User: The target is a bacterial DUF4286 domain-containing protein.

Target sequence: MKFTYVVLTNPTSPEVEDEYNRWYEEQHIPDVLRVPGVESAQRFRLTEQQRGAGPYPYKYLALYSCDAAEPDVVTNGIQERYNTPDMPISPALHADRYANYFEPITEIVSRSE

Starting minibinder: MTTREFFRFHWTRLQAVQERAAGDPEGERRVEELMRRWFREKFAYRRAAREAGEEEGVADRLSPDFVAELLELFREFESQ

Predicted complex (target, then binder):
Amino acid sequence: MKFTYVVLTNPTSPEVEDEYNRWYEEQHIPDVLRVPGVESAQRFRLTEQQRGAGPYPYKYLALYSCDAAEPDVVTNGIQERYNTPDMPISPALHADRYANYFEPITEIVSRSE
Amino acid sequence: MTTREFFRFHWTRLQAVQERAAGDPEGERRVEELMRRWFREKFAYRRAAREAGEEEGVADRLSPDFVAELLELFREFESQ
């Protein structure tokens, strides 16, 4: 079945933001992609332009496309690896995060040309 | 020992030291600083291997200063 793993995170401070991004992109994304059922990943940064004034508790978003026999294949796979030699976690990653799983309730709907 | 085996083996030791340093603010700070350097050294190693067309490397690609600091931290906390 297909589902999306949605992760919102921050660096622990502005001083380590570049270190956090480098670790995330060079080491963490590849480690997560090795988890069975994780098929693709894309990272995003909060834009400067927003509708509201905030606050915005998270600056960074990662979206992982998943396909597994059941959702627990991915959730258990990440839990088993998190901060082990298979998926070391940088201390530049703030511990306060949002990490939840979403199932599709529509097909991908594109704009008509 | 390959560089991949080096990082895998010593990460587990570093985590054990992190647990031993819990509740000691100076120890926690030192471990955090070395863990941050850990990722910088790993990135530098992977970049160098990629540029050389190598998939695995030897431990001698690591900064001697990093290796010395890592081993000193282990010696200090593993002797407690």

All structures and outcomes here are computational predictions, not measurements.

Is the binder swap F43E beneficial, detrimental or neutral?

Model: Detrimental, by prediction. The binder's Phe43, on helix 2, rests against the target's Arg22 and Glu26. The variant has no reliable pose, but trading a ring for a negative charge beside Glu26 is plausibly unfavorable.

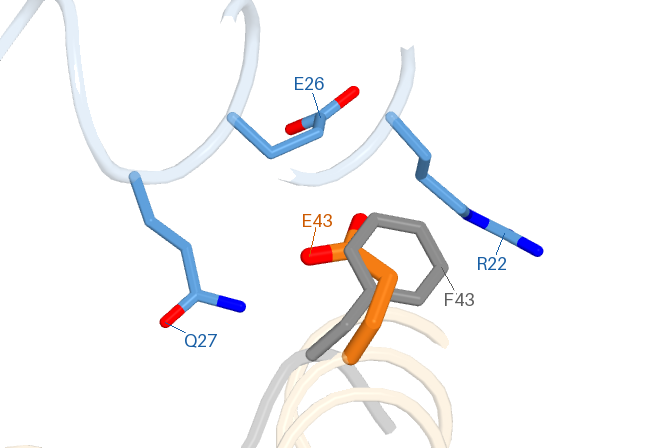
F43E overlaid on the earlier pose, with the old side chain gray, the new one orange, and target Arg22, Glu26 and Gln27 blue. Here and below, any dashes link polar atoms that lie close in one sampled model; the discussion ignores those that don't recur across predictions.

User: Is R8L with Q15F an upgrade over the best design so far?

Model: No, it's a predicted downgrade. On binder helix 1, Arg8 touches target Pro85 and forms a salt bridge with Asp86, while Gln15 hydrogen-bonds to the target's Asn83 backbone. Neither new side chain can make those polar bonds, though the variant's placement is uncertain.

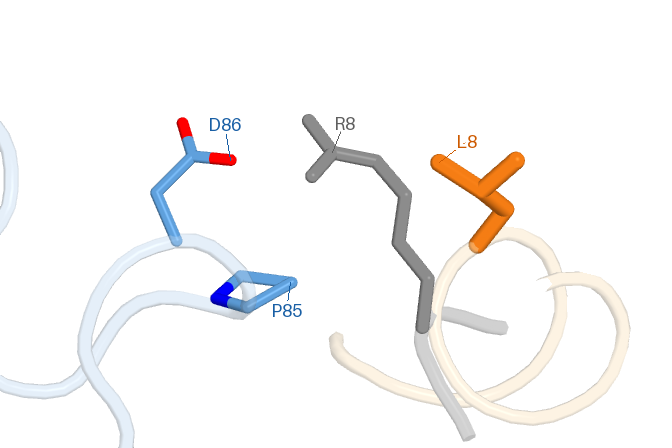
R8L overlaid on the earlier pose, beside target Pro85 and Asp86.

User: Would the binder bind better or worse after R36G?

Model: Worse, the predictions suggest. Arg36, on binder helix 2, lies against target Val16, Glu19 and Pro91. No dependable pose emerges, but glycine has no side chain to cover that patch and may also loosen the helix.

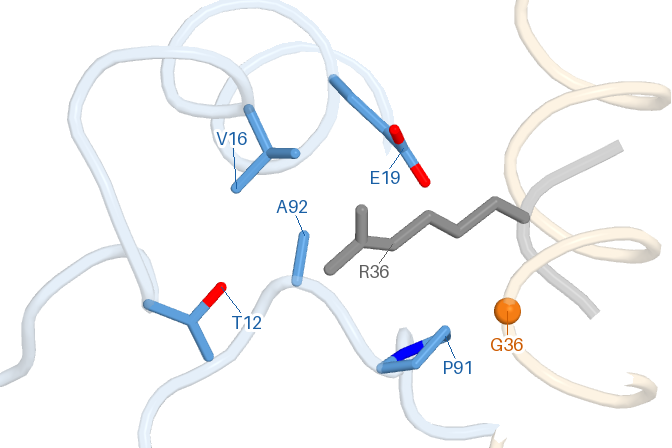
R36G with target Val16, Glu19 and Pro91.

User: True or false: R36Y with R47M changes binding very little.

Model: False; predicted binding deteriorates. Methionine removes the binder's Arg47 charge from near the target's similarly charged Arg22, while tyrosine replaces the arginine touching target Glu19. The latter may outweigh any relief, but the new contacts are unresolved.

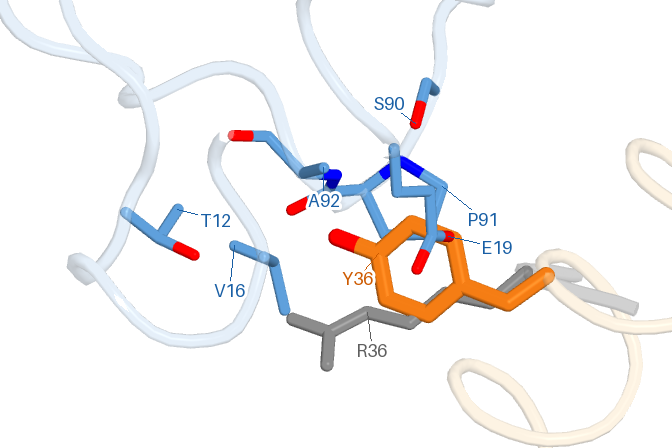
R36Y overlaid on the earlier pose, near target Val16, Glu19 and Pro91.

User: How does R36K with K42R compare in affinity with the best design so far?

Model: It is predicted to match it closely. The binder's Lys36 still touches target Glu19 but gives up Val16 and Pro91. Where the binder's Lys42 just rests on target Gln27, Arg42 hydrogen-bonds to it, touches Pro88 and forms a salt bridge with Asp31. Gains and losses may cancel, and the starting design stays.

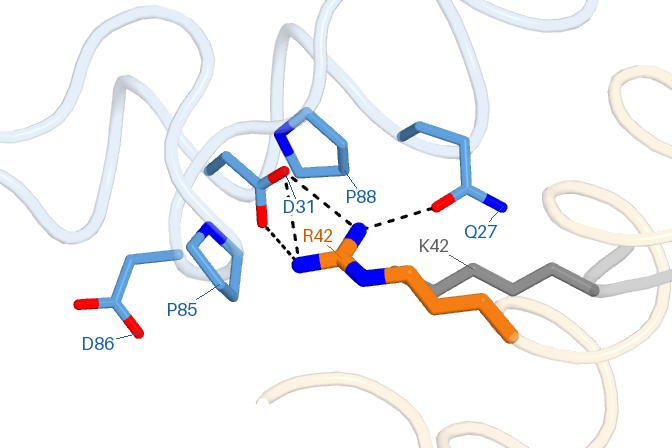
K42R with target Gln27, Asp31 and Pro88.

User: Up, down or flat: binding after K42A with R46M?

Model: Down, as modelled. These helix 2 swaps remove the lysine touching target Gln27 and an arginine near target Arg34. Easing that repulsion apparently isn't enough, though without a trustworthy pose the cause stays open.

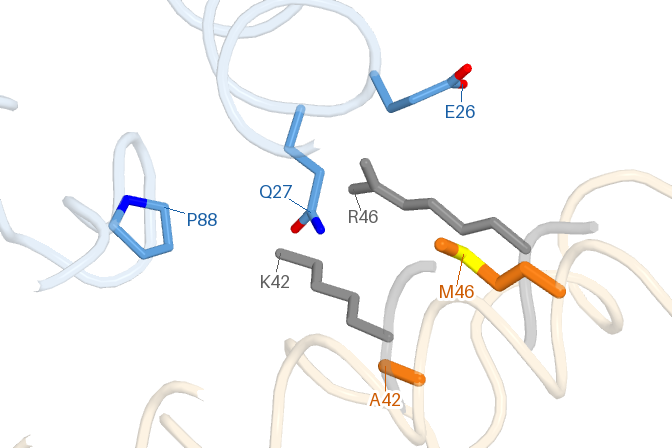
K42A and R46M overlaid on the earlier pose, with target Glu26, Gln27 and Pro88.

User: Which label fits R8V with R40H: beneficial, detrimental or neutral?

Model: Detrimental, in the prediction. The binder's Arg40 only grazes target Glu19, so losing Arg8's salt bridge to target Asp86 seems the likelier cause. The swaps come together, however, and the variant cannot be placed reliably.

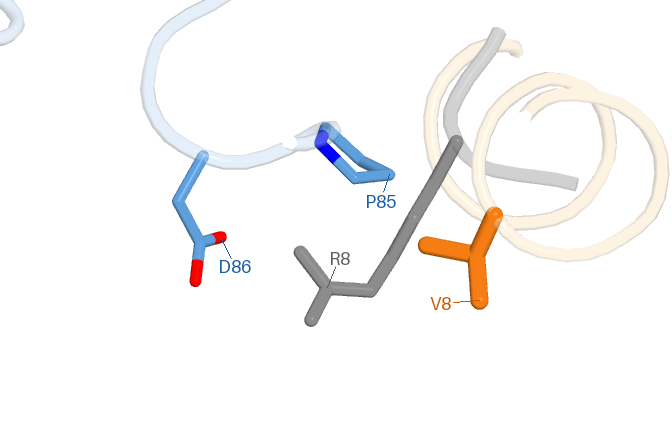
R8V with target Pro85 and Asp86.

User: Is F6Q with E54S an upgrade for binding?

Model: Yes, a large predicted upgrade, and both swaps carry forward. Binder position 6, on helix 1, and position 54, in a loop, make no lasting target contact before or after.

Elsewhere, the binder's Trp11 gains a hydrogen bond to the target's Asn83 backbone and contact with Ile89, and the binder's Trp38 meets target Pro88. The binder's Phe39 loses its links to target Gln27 and Pro91. The effect may be indirect, as the contacts don't explain how either swap produces it.

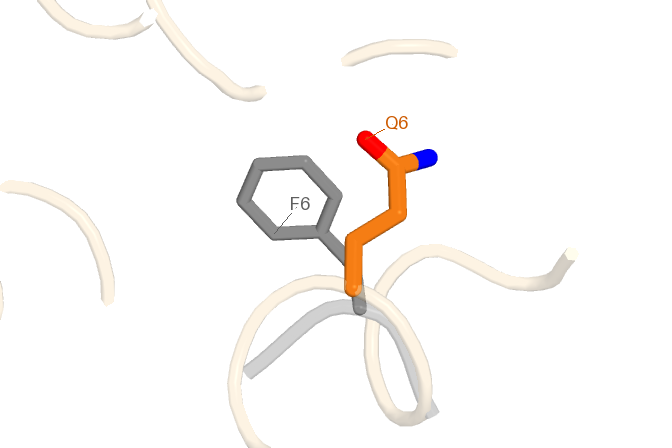
F6Q, with no target residue close enough to draw.

User: Would binding be better or worse after F43L with R47M?

Model: Worse, by prediction. In the best design so far, Phe43 lies against target Arg22, Trp23, Glu26 and Gln27, whereas leucine reaches only Arg22 and Glu26. The binder's Met47 removes a repulsion with Arg22 but makes no lasting contact. The reduced coverage may be the cost.

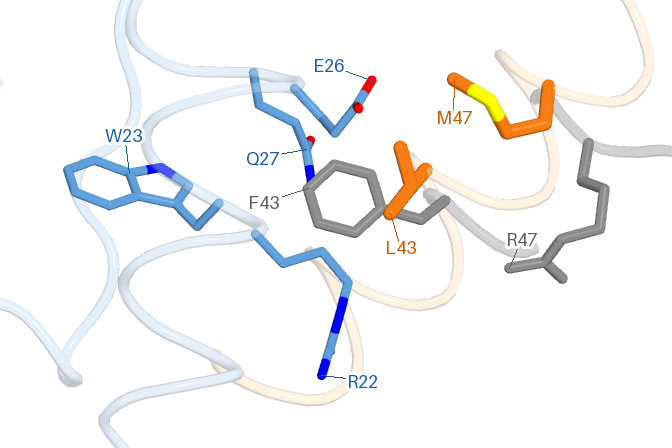
F43L and R47M with target Arg22, Trp23, Glu26 and Gln27.

User: True or false: F43E, now made on the best design so far, changes binding very little.

Model: False; computed binding deteriorates sharply. The ring's packing disappears, and the binder's Glu43 sits near the target's negative Glu26. Despite its charged residues, this target helix seems to want a broad nonpolar partner.

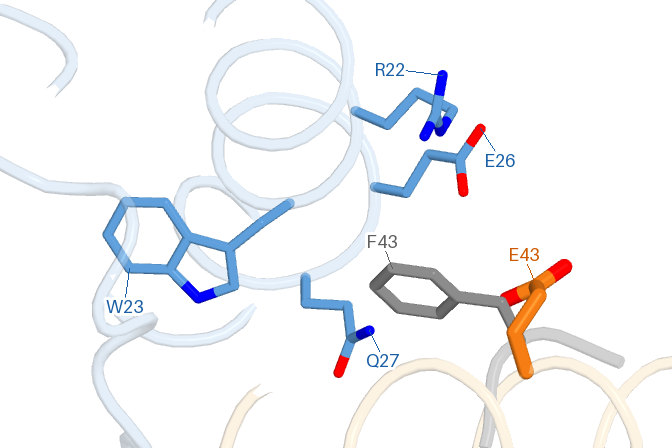
F43E with target Arg22, Trp23, Glu26 and Gln27.

User: How does the variant with R8W and K42Y compare in affinity?

Model: It is expected to fall far short of the best design so far. Tryptophan cannot keep Arg8's salt bridge to target Asp86, and tyrosine replaces a lysine that now hydrogen-bonds to target Gln27. The pose is too uncertain to say where either ring goes.

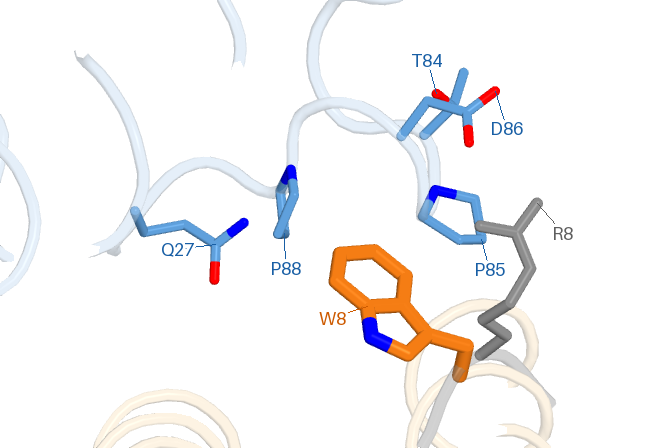
R8W overlaid on the earlier pose, near target Thr84, Pro85 and Asp86.

User: Is binding up, down or flat after F9E with K42F?

Model: Up, as predicted, and both swaps are kept. The binder's Phe42 only brushes target Gln27, giving up lysine's hydrogen bond, and position 9 on helix 1 has no stable target contact either way. Target Asn83 gains packing from the binder's Trp11 but loses its backbone bond to Gln15. These contacts don't readily explain the gain, and neither swap can be credited alone.

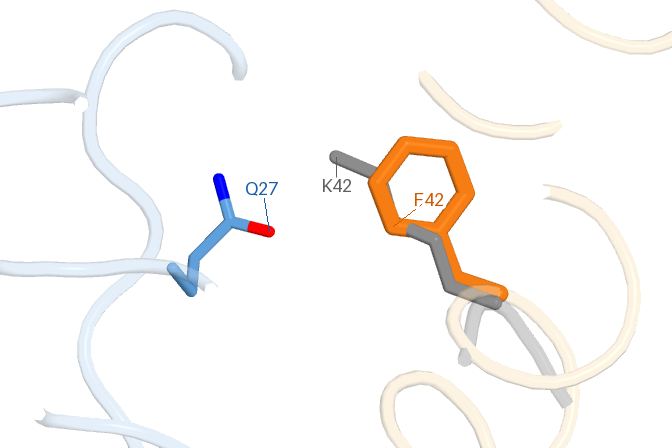
K42F with target Gln27.

User: Beneficial, detrimental or neutral: W11N with F43W?

Model: Strongly detrimental, as computed. Trp11, on binder helix 1, hydrogen-bonds to target Asn83 and spreads over Thr84, Pro85, Pro88 and Ile89 in the same loop. Asparagine keeps a bond to Asn83 but none of the packing. The pose shifts, and the binder's Arg8 loses its salt bridge. Since the binder's Trp43 touches the same residues as Phe43, losing Trp11 is the likelier cause.

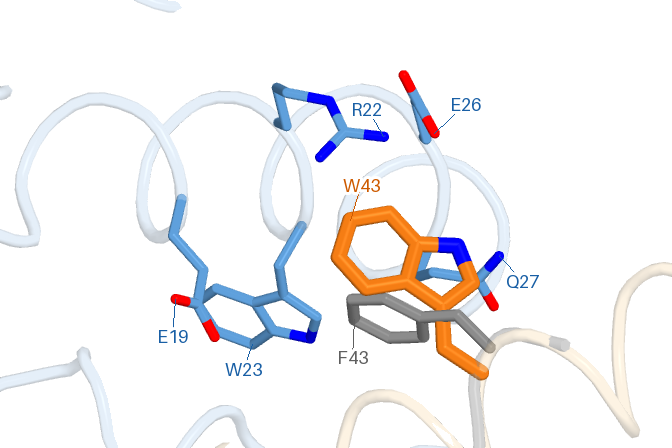
F43W with the old binder overlaid on the new pose, near target Arg22, Trp23, Glu26 and Gln27.

User: Is R8F with W11K an upgrade?

Model: No, it's a steep predicted downgrade. The binder's Phe8 touches target Thr84 and Pro85 but cannot pair with Asp86. Its Lys11 hydrogen-bonds to target Asn83 without covering the loop, and the pose moves. A hydrogen bond alone seems a poor substitute for tryptophan's flat ring, though both swaps may contribute.

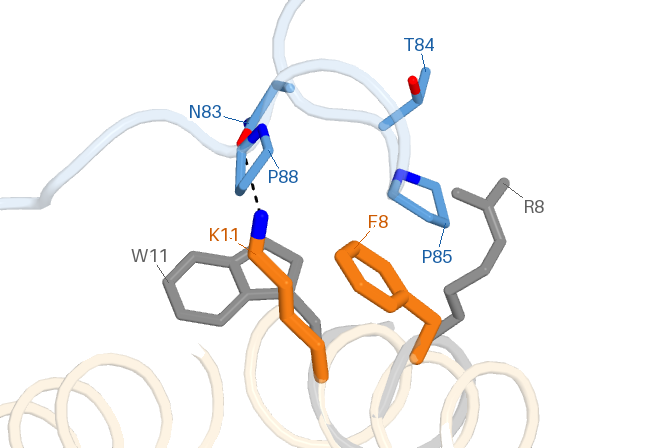
R8F and W11K with the old binder overlaid on the new pose, near target Asn83, Thr84, Pro85 and Pro88.

User: Would it bind better or worse after Q15L with R36G?

Model: Much worse, the predictions say. The binder's Leu15 touches target Asn83 as glutamine does. Its Gly36, however, hardly reaches target Glu19 and Pro91, whereas arginine rests on both and forms a salt bridge with Glu19. That points toward the glycine, which is also unfavorable alone in the starting design.

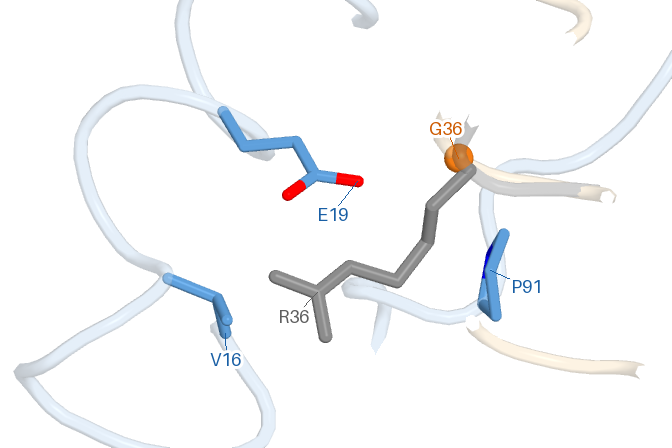
R36G beside target Val16, Glu19 and Pro91.

User: True or false: R36A makes little difference to binding.

Model: False; modelled binding drops a long way. No clear pose results, but alanine cannot form the salt bridge to target Glu19. Because alanine suits helices well, glycine's flexibility is probably not the whole problem here: the long, positive side chain itself seems to matter.

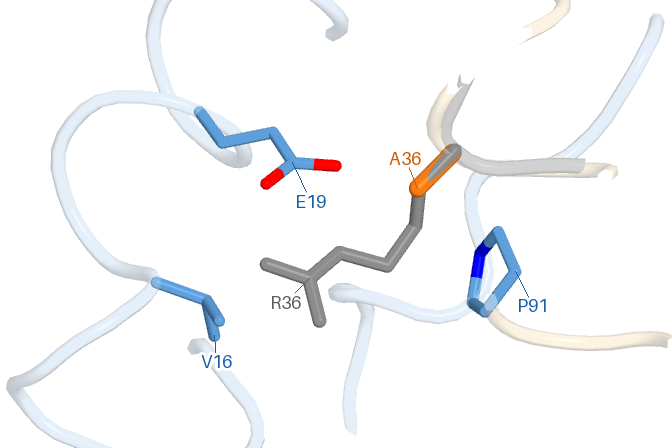
R36A overlaid on the earlier pose, with target Val16, Glu19 and Pro91.

User: How does M35V compare in affinity with the best design so far?

Model: Its predicted affinity falls far short. Both side chains touch target Pro91 from binder helix 2, but among other shifts, the binder's Trp11 loses target Ile89 and its Arg36 stops packing against target Glu19. Short, beta-branched valine suits helices less well than methionine and may disturb the surrounding fit.

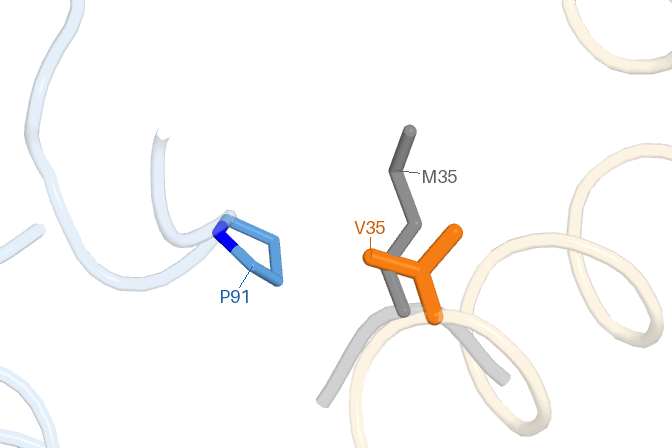
M35V with target Pro91.

User: Up, down or flat: binding after Q15V?

Model: Up, by prediction, and the swap is kept. On binder helix 1, Gln15 rests against target Asn83, while valine only skims it. The binder's Gln18 also loses its hydrogen bond to Asn83, so the contacts don't account for the gain.

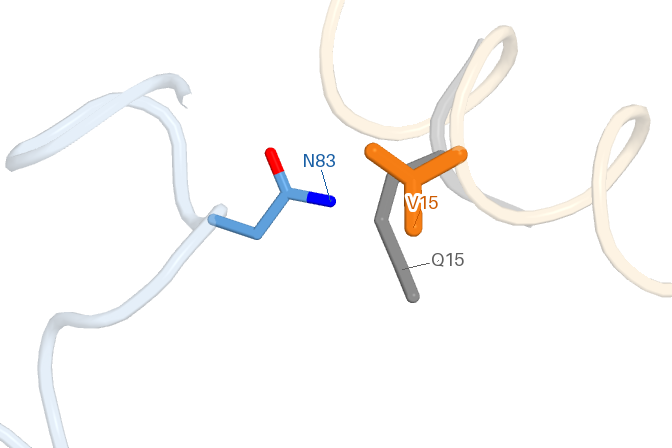
Q15V with target Asn83.

User: Which design is best overall, and what does this target want from a binder?

Model: The best carries F6Q, F9E, Q15V, K42F and E54S. Its interface is confidently modelled, and it is predicted to bind far better than the start.

Final sequence: MTTREQFREHWTRLVAVQERAAGDPEGERRVEELMRRWFREFFAYRRAAREAGSEEGVADRLSPDFVAELLELFREFESQ

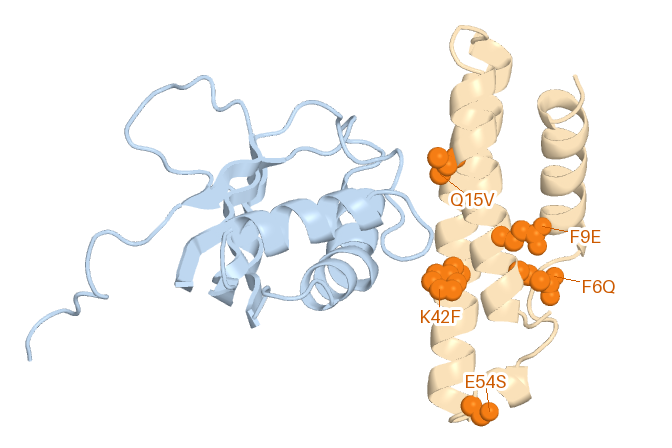
The final complex, with the target pale blue, the binder pale orange and the side chains that differ from the start as orange spheres.

On binder helix 1, the predictions favor tryptophan at 11 to cover the target loop from Asn83 to Ile89, and arginine at 8 to pair with target Asp86, although neither position is varied alone. On helix 2, they favor methionine at 35 against target Pro91, a long positive side chain at 36 beside target Glu19, and phenylalanine at 43 against target Arg22, Trp23 and Gln27. The binder's Trp38 and Phe39 add aromatic packing around target Pro88, but no variant tests them.

The predicted gains come at the edge of the interface or away from it: valine at binder position 15, Gln6 together with Ser54, and Glu9 together with Phe42. The predictions disfavor a negative charge at 43, glycine or alanine at 36, valine at 35, and every variant tried that gives up Arg8 or Trp11.